The starting design is an antibody Fv that sits across a helical face of the exodeoxyribonuclease 7 small subunit from Syntrophomonadaceae. The structures and binding effects described here, however plausible, are computed rather than measured.

Target: MENINFELALKRLEDIVSLIEKGQLDLDESIKLFEEGMKLSVFCQTELEKADNKIKLLLADEETGELKIISQD

Starting design: VH: EVQLQQSGTVLARPGTSVKMSCKASGYTFTDSIYHWVKQRPGQGLEWIGSILPDFGTDNYKQKFKGKAKLTAVTSASTAYMEVNSLTNEDSAVYYCTRRLLYSYPFYWGQGTLVTVSA VL: DIQMTQTTSSLSASLGDRVTIGCRASQDIHSWLNWYQQKPDGAVRLLIYYADSLESGVPSRFSGSGSGTHFSLTISNLEQEDIGTYFCHQVLSLTSTFGSGTKLEIK

Numbering is sequential along each chain. Binder residues carry VH or VL, and unprefixed residues belong to the target.

The heavy chain mostly covers the stretch from E35 to F43. VH D31 and VH D54 form salt bridges with K39, VH R99 pairs with E36, and VH Y102 lies against L40 and F43. The light chain takes the stretch from L8 to L19, with VL W32 over K11, R12 and D15, while VL L94 reaches across to E29, K32 and L33.

## VH F55L

The predicted interaction between the target and the VH F55L mutant is essentially unaffected. In CDR-H2, phenylalanine rests against E35 and K39, whereas leucine reaches only E35. The ring's contact with K39 seems dispensable, and the baseline stays.

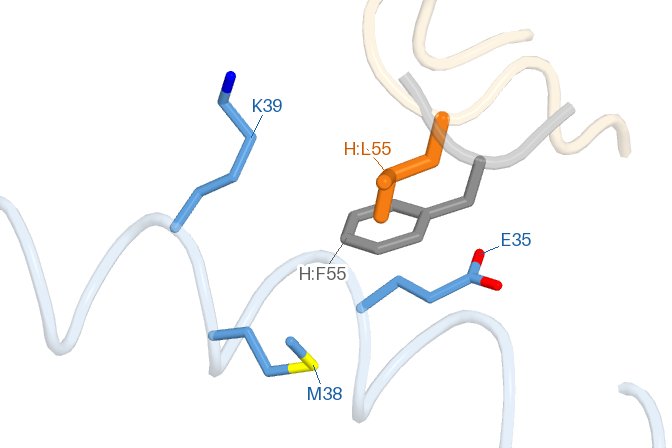
VH F55L beside E35, M38 and K39, with the old side chain gray, the new one orange and target residues blue. Here and below, any dashes link polar atoms that lie close in one sampled model; the text goes by what most predictions agree on, which may be fewer bonds.

## VL L92K

So, VL L92K versus the baseline: the mutant is predicted to bind more weakly. This CDR-L3 leucine touches L19 and hydrogen-bonds to R12 through its backbone. The lysine cannot be placed reliably, perhaps because its positive charge is unwelcome near R12. Leucine stays.

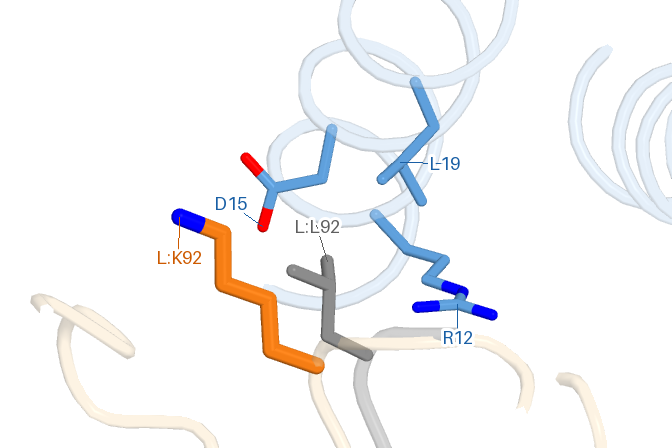
VL L92K with R12, D15 and L19.

## VH L52W

What VH L52W does to predicted binding is strengthen it. Leucine in CDR-H2 lies against E35 and K39, and tryptophan keeps both while adding E36. The broad indole plausibly covers more of the aliphatic stems of these charged side chains. VH T30 loses its backbone hydrogen bond to K39 and VH T57 its packing against E35, but the mutant becomes the baseline.

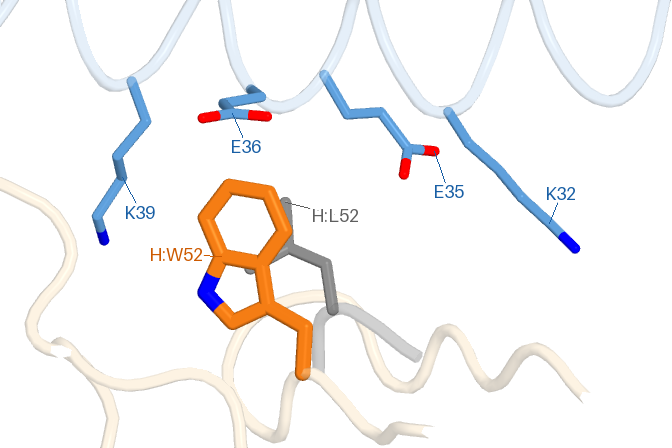
VH L52W with K32, E35, E36 and K39.

## VL V91T

Once VL V91T is introduced, the modelled interaction persists much as it was. Threonine is about the size of valine and keeps the CDR-L3 backbone hydrogen bond to R12, but its hydroxyl finds no target partner. VH T57 loses its hydrogen bond to E35, and the swap is not kept.

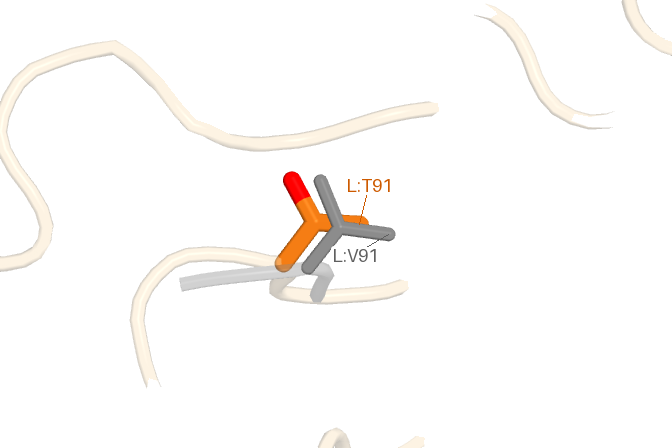
VL V91T, with no target residue near enough to be drawn.

## VL V91Y

Set against the baseline, VL V91Y ranks higher for predicted binding. Tyrosine makes the same backbone hydrogen bond to R12 as valine, so the contacts do not explain the gain. The ring may fill space or steady the loop. This swap joins VH L52W in the baseline.

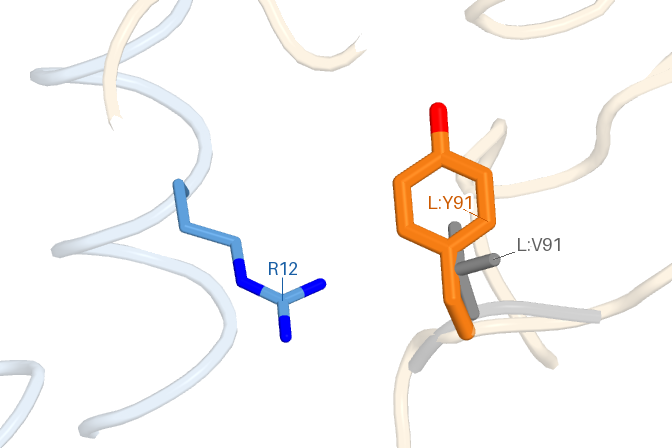
VL V91Y beside R12.

## VH R99Y

The computed interaction suffers with VH R99Y. This CDR-H3 arginine forms a salt bridge with E36 but also sits close to the like charge of R12. Tyrosine removes that repulsion and still hydrogen-bonds to E36, so the salt bridge appears to be worth more than the repulsion costs. Arginine stays.

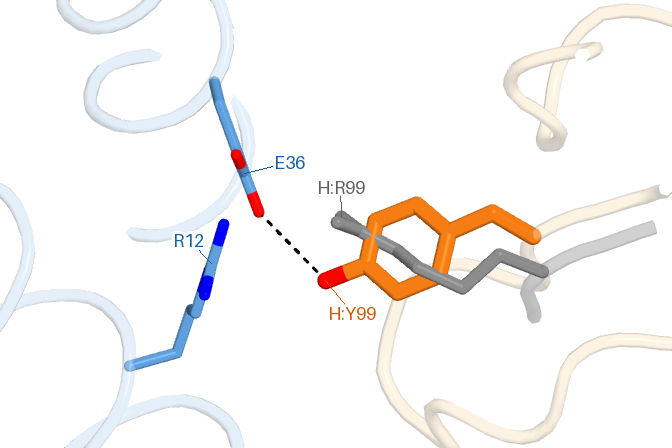
VH R99Y with R12 and E36.

## VL Y50L

VL Y50L versus the baseline: the two are expected to bind about equally. In CDR-L2, leucine keeps the tyrosine's contact with L8 but gives up K11. Elsewhere VH N59 meets K32, VH Y102 meets N5 and VL L92 meets D15, which may compensate. The baseline is unchanged.

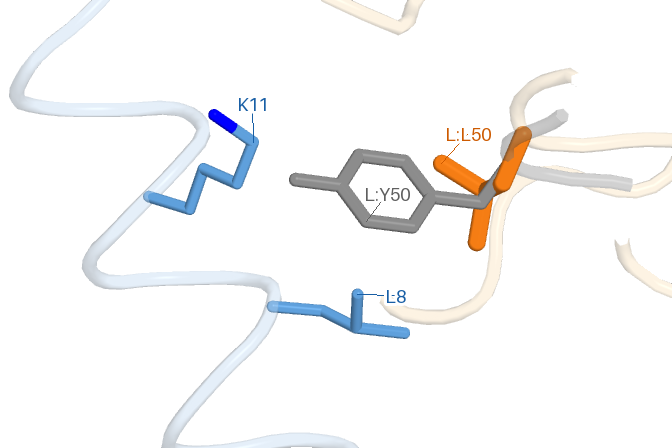
VL Y50L beside L8 and K11.

## VL L92S

What VL L92S does to predicted binding is leave it about as it is. Serine only grazes R12 and L19, without the leucine's backbone hydrogen bond to R12. VL W32 also loses its packing against D15, while VH N59 gains a hydrogen bond to K32. The swap is not kept, but it suggests that lysine's trouble here was charge or length more than the loss of leucine.

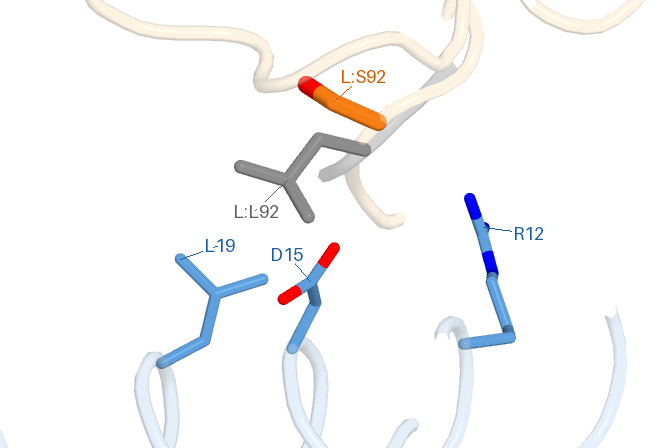
VL L92S with R12, D15 and L19.

## VH Y102N/VL H30M

Once VH Y102N/VL H30M is introduced, the predicted interaction weakens. In CDR-H3, asparagine gives up the tyrosine's contacts with L40 and F43, instead touching and hydrogen-bonding to N5. In CDR-L1, methionine lies against D15 as histidine did. VH N59 gains K32 and VH L101 gains L40, while VH Y104 loses R12. Lost aromatic cover over the hydrophobic patch is a plausible cause, but neither swap is tested alone. Both are dropped.

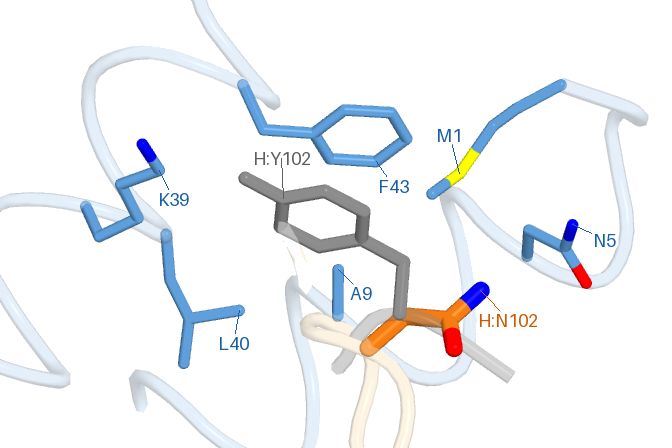
VH Y102N with target residues including N5, L40 and F43.

## VL H30S/W32F

Compared with the baseline, VL H30S/W32F ranks far lower for predicted binding. Histidine touches D15, and tryptophan spans K11, R12 and D15 while hydrogen-bonding to the aspartate. Neither replacement has a well-defined position, suggesting that CDR-L1 loses its footing, although this pair alone cannot tell us which swap matters. Neither is kept.

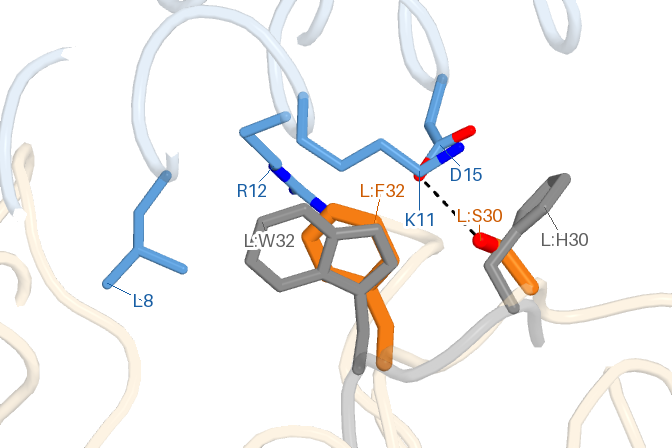
VL H30S/W32F with L8, K11, R12 and D15.

## VH F55R/D58Y

The modelled interaction is largely unaffected by VH F55R/D58Y. Arginine might be expected to pair with E35, where the phenylalanine rests, but it only brushes it. Tyrosine retains the aspartate's backbone hydrogen bond to K32, and VH T57 loses its bond to E35. The baseline stands.

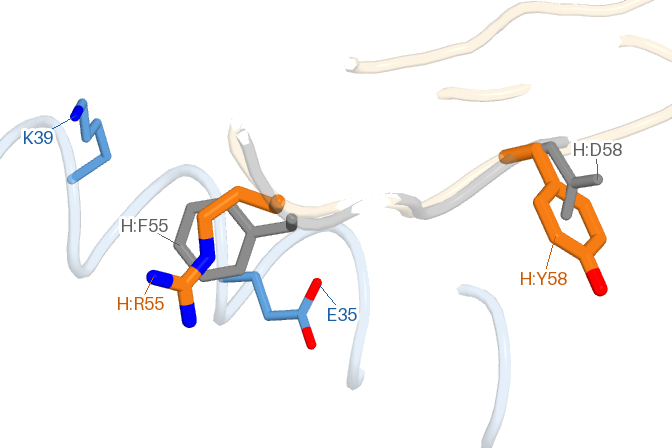
VH F55R/D58Y with E35 and K39.

## VL W32F

So, VL W32F alone versus the baseline: the mutant is predicted to bind far more weakly. Phenylalanine offers less surface to K11, R12 and D15, lacks the indole NH that can donate a hydrogen bond to D15, and again cannot be placed with confidence. This swap is enough for a large loss without VL H30S, so tryptophan stays.

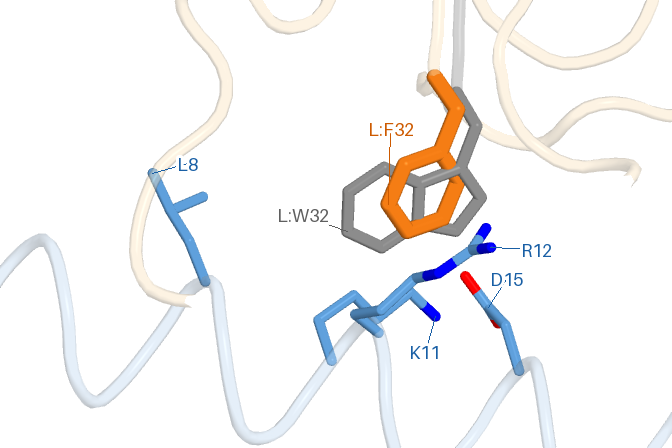
VL W32F with L8, K11, R12 and D15.

## VH D58N

VH D58N leaves computed binding roughly where it was. The hydrogen bond to K32 comes from the backbone and survives, and VH N59 adds another. With tyrosine also tolerated in the earlier pair, the negative charge here looks unnecessary. The swap is not carried forward.

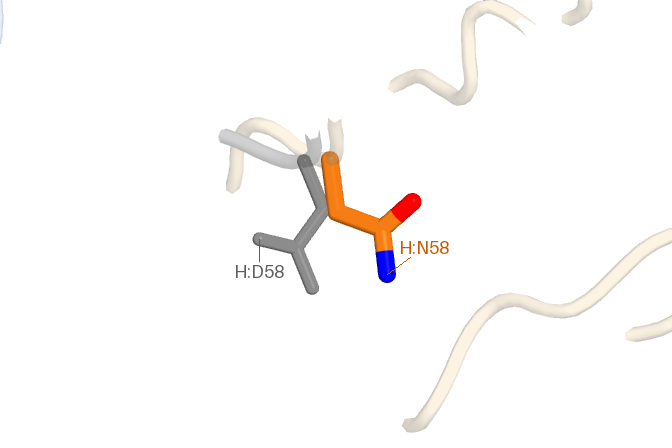
VH D58N, with no target residue close enough to show.

## VH F55Y

With VH F55Y in place, the predicted interaction holds about steady. The ring's contact moves from E35 to K39, and the added hydroxyl makes no hydrogen bond to the target. The position again looks permissive, and phenylalanine remains.

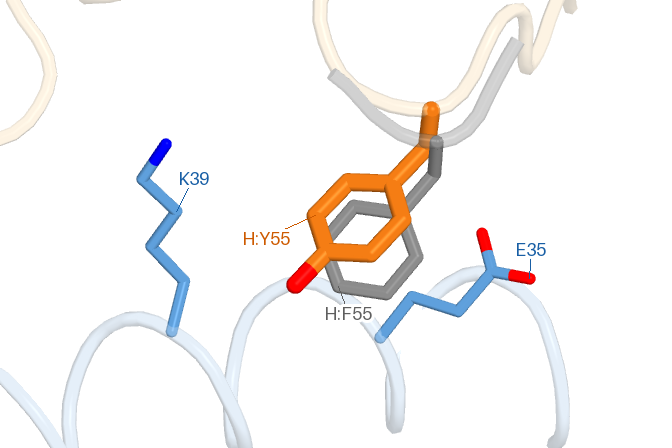
VH F55Y beside E35 and K39.

## VL Y91H

Benchmarked against the baseline, VL Y91H ranks about equally for predicted binding. The backbone bond to R12 persists, while VH N59 gains a hydrogen bond to K32 and VH Y102 touches N5. Histidine matches tyrosine where threonine only matched valine, which hints that a flat ring is what helps. Tyrosine stays.

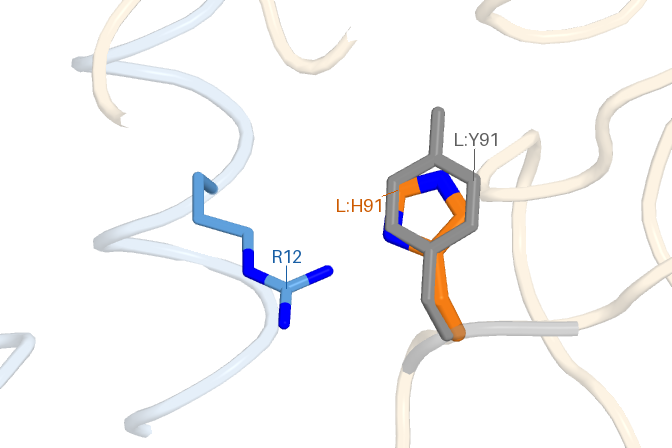
VL Y91H beside R12.

## VH L100G/VL S53K

The predicted interaction benefits from VH L100G/VL S53K. Neither position, in CDR-H3 and CDR-L2 respectively, touches the target consistently before or after, and the only added contact is a hydrogen bond from VH N59 to K32. That bond also appears in mutants that do not improve, so it explains little. Glycine may let the loop relax, or lysine may suit the target's overall negative charge, but their effects cannot be separated. Both enter the baseline.

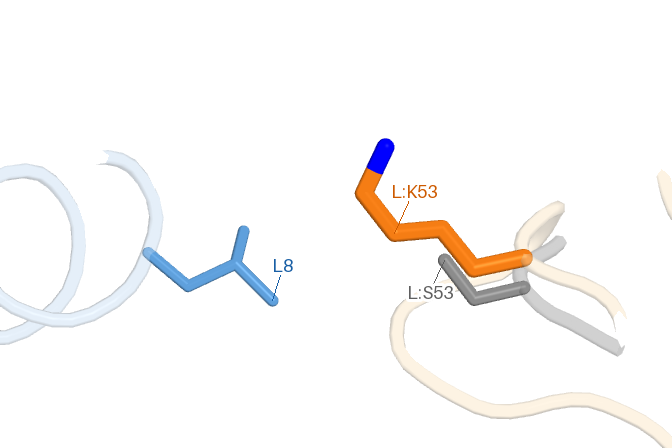
VL S53K shown with L8.

## VL Y91E

VL Y91E versus the baseline: the mutant is expected to bind more weakly. Glutamate keeps the backbone bond to R12 and even adds a salt bridge to it. Meanwhile VH Y104 loses A9 and VH Y27 picks up E2. The new ion pair probably does not repay losing the ring and stripping water from a carboxylate. Tyrosine is retained.

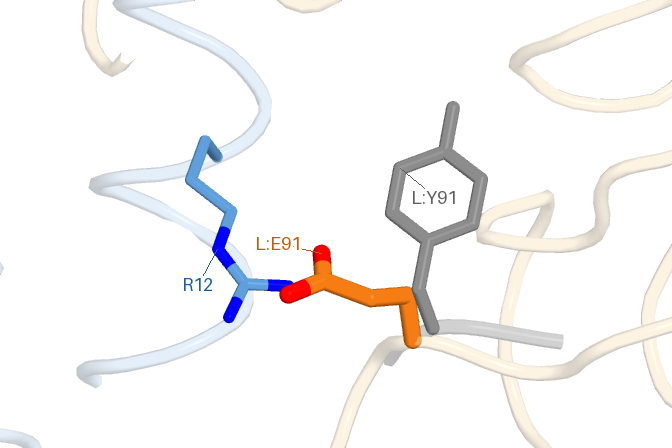
VL Y91E beside R12.

## VL H30R

What VL H30R does to modelled binding is leave it much the same. Arginine keeps the histidine's packing against D15, adds a salt bridge to it and hydrogen-bonds to S18. Those gains may be offset by competition from water and the cost of ordering a long side chain. The swap is not kept.

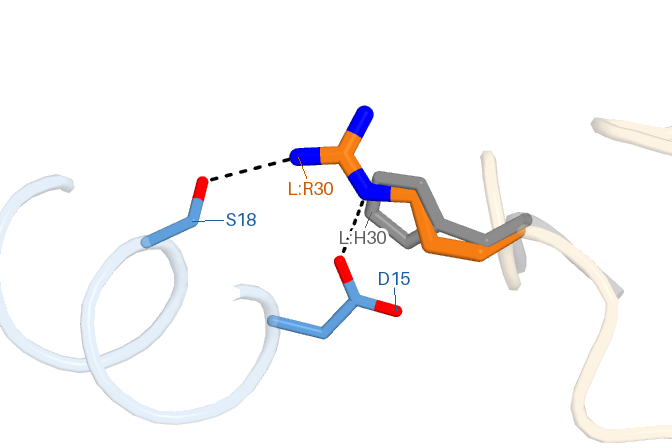
VL H30R with D15 and S18.

## The final design

The best design carries VH L52W/L100G and VL S53K/V91Y. It ranks far above the start for predicted binding, although its interface is modelled with only moderate confidence.

Final design: VH: EVQLQQSGTVLARPGTSVKMSCKASGYTFTDSIYHWVKQRPGQGLEWIGSIWPDFGTDNYKQKFKGKAKLTAVTSASTAYMEVNSLTNEDSAVYYCTRRGLYSYPFYWGQGTLVTVSA VL: DIQMTQTTSSLSASLGDRVTIGCRASQDIHSWLNWYQQKPDGAVRLLIYYADKLESGVPSRFSGSGSGTHFSLTISNLEQEDIGTYFCHQYLSLTSTFGSGTKLEIK

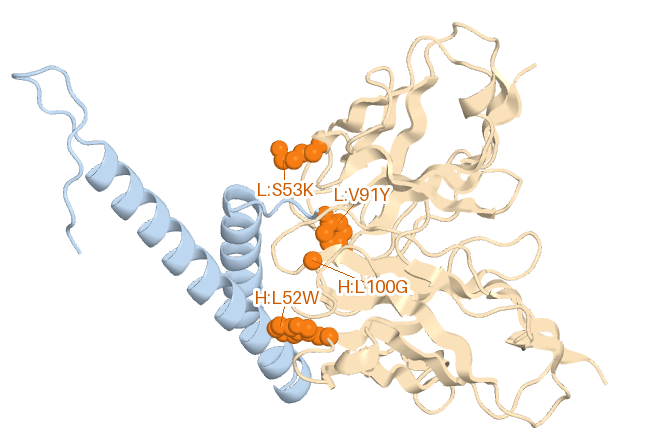
The final complex, with the target pale blue, the binder pale orange and side chains that differ from the start as orange spheres.

## What this target wants

The predictions favor broad aromatic side chains laid across these charged helices. VL W32 is the clearest case, covering K11 and R12 while hydrogen-bonding to D15, and VH W52 spreads over E35, E36 and K39. They also favor arginine at VH 99 to pair with E36, and a ring, tyrosine or histidine, at VL 91. Keeping VH Y102 over L40 and F43 looks prudent, and VH G100 with VL K53 helps, though both conclusions rest on paired swaps.

VH 55, VH 58 and VL 50 tolerate the replacements tried. The predictions argue against shrinking VL W32 to phenylalanine, putting lysine at VL 92, or trading the VL 91 ring for glutamate. They favor preserving the existing salt bridge to E36 and the aromatic cover over adding new ion pairs to R12 or D15.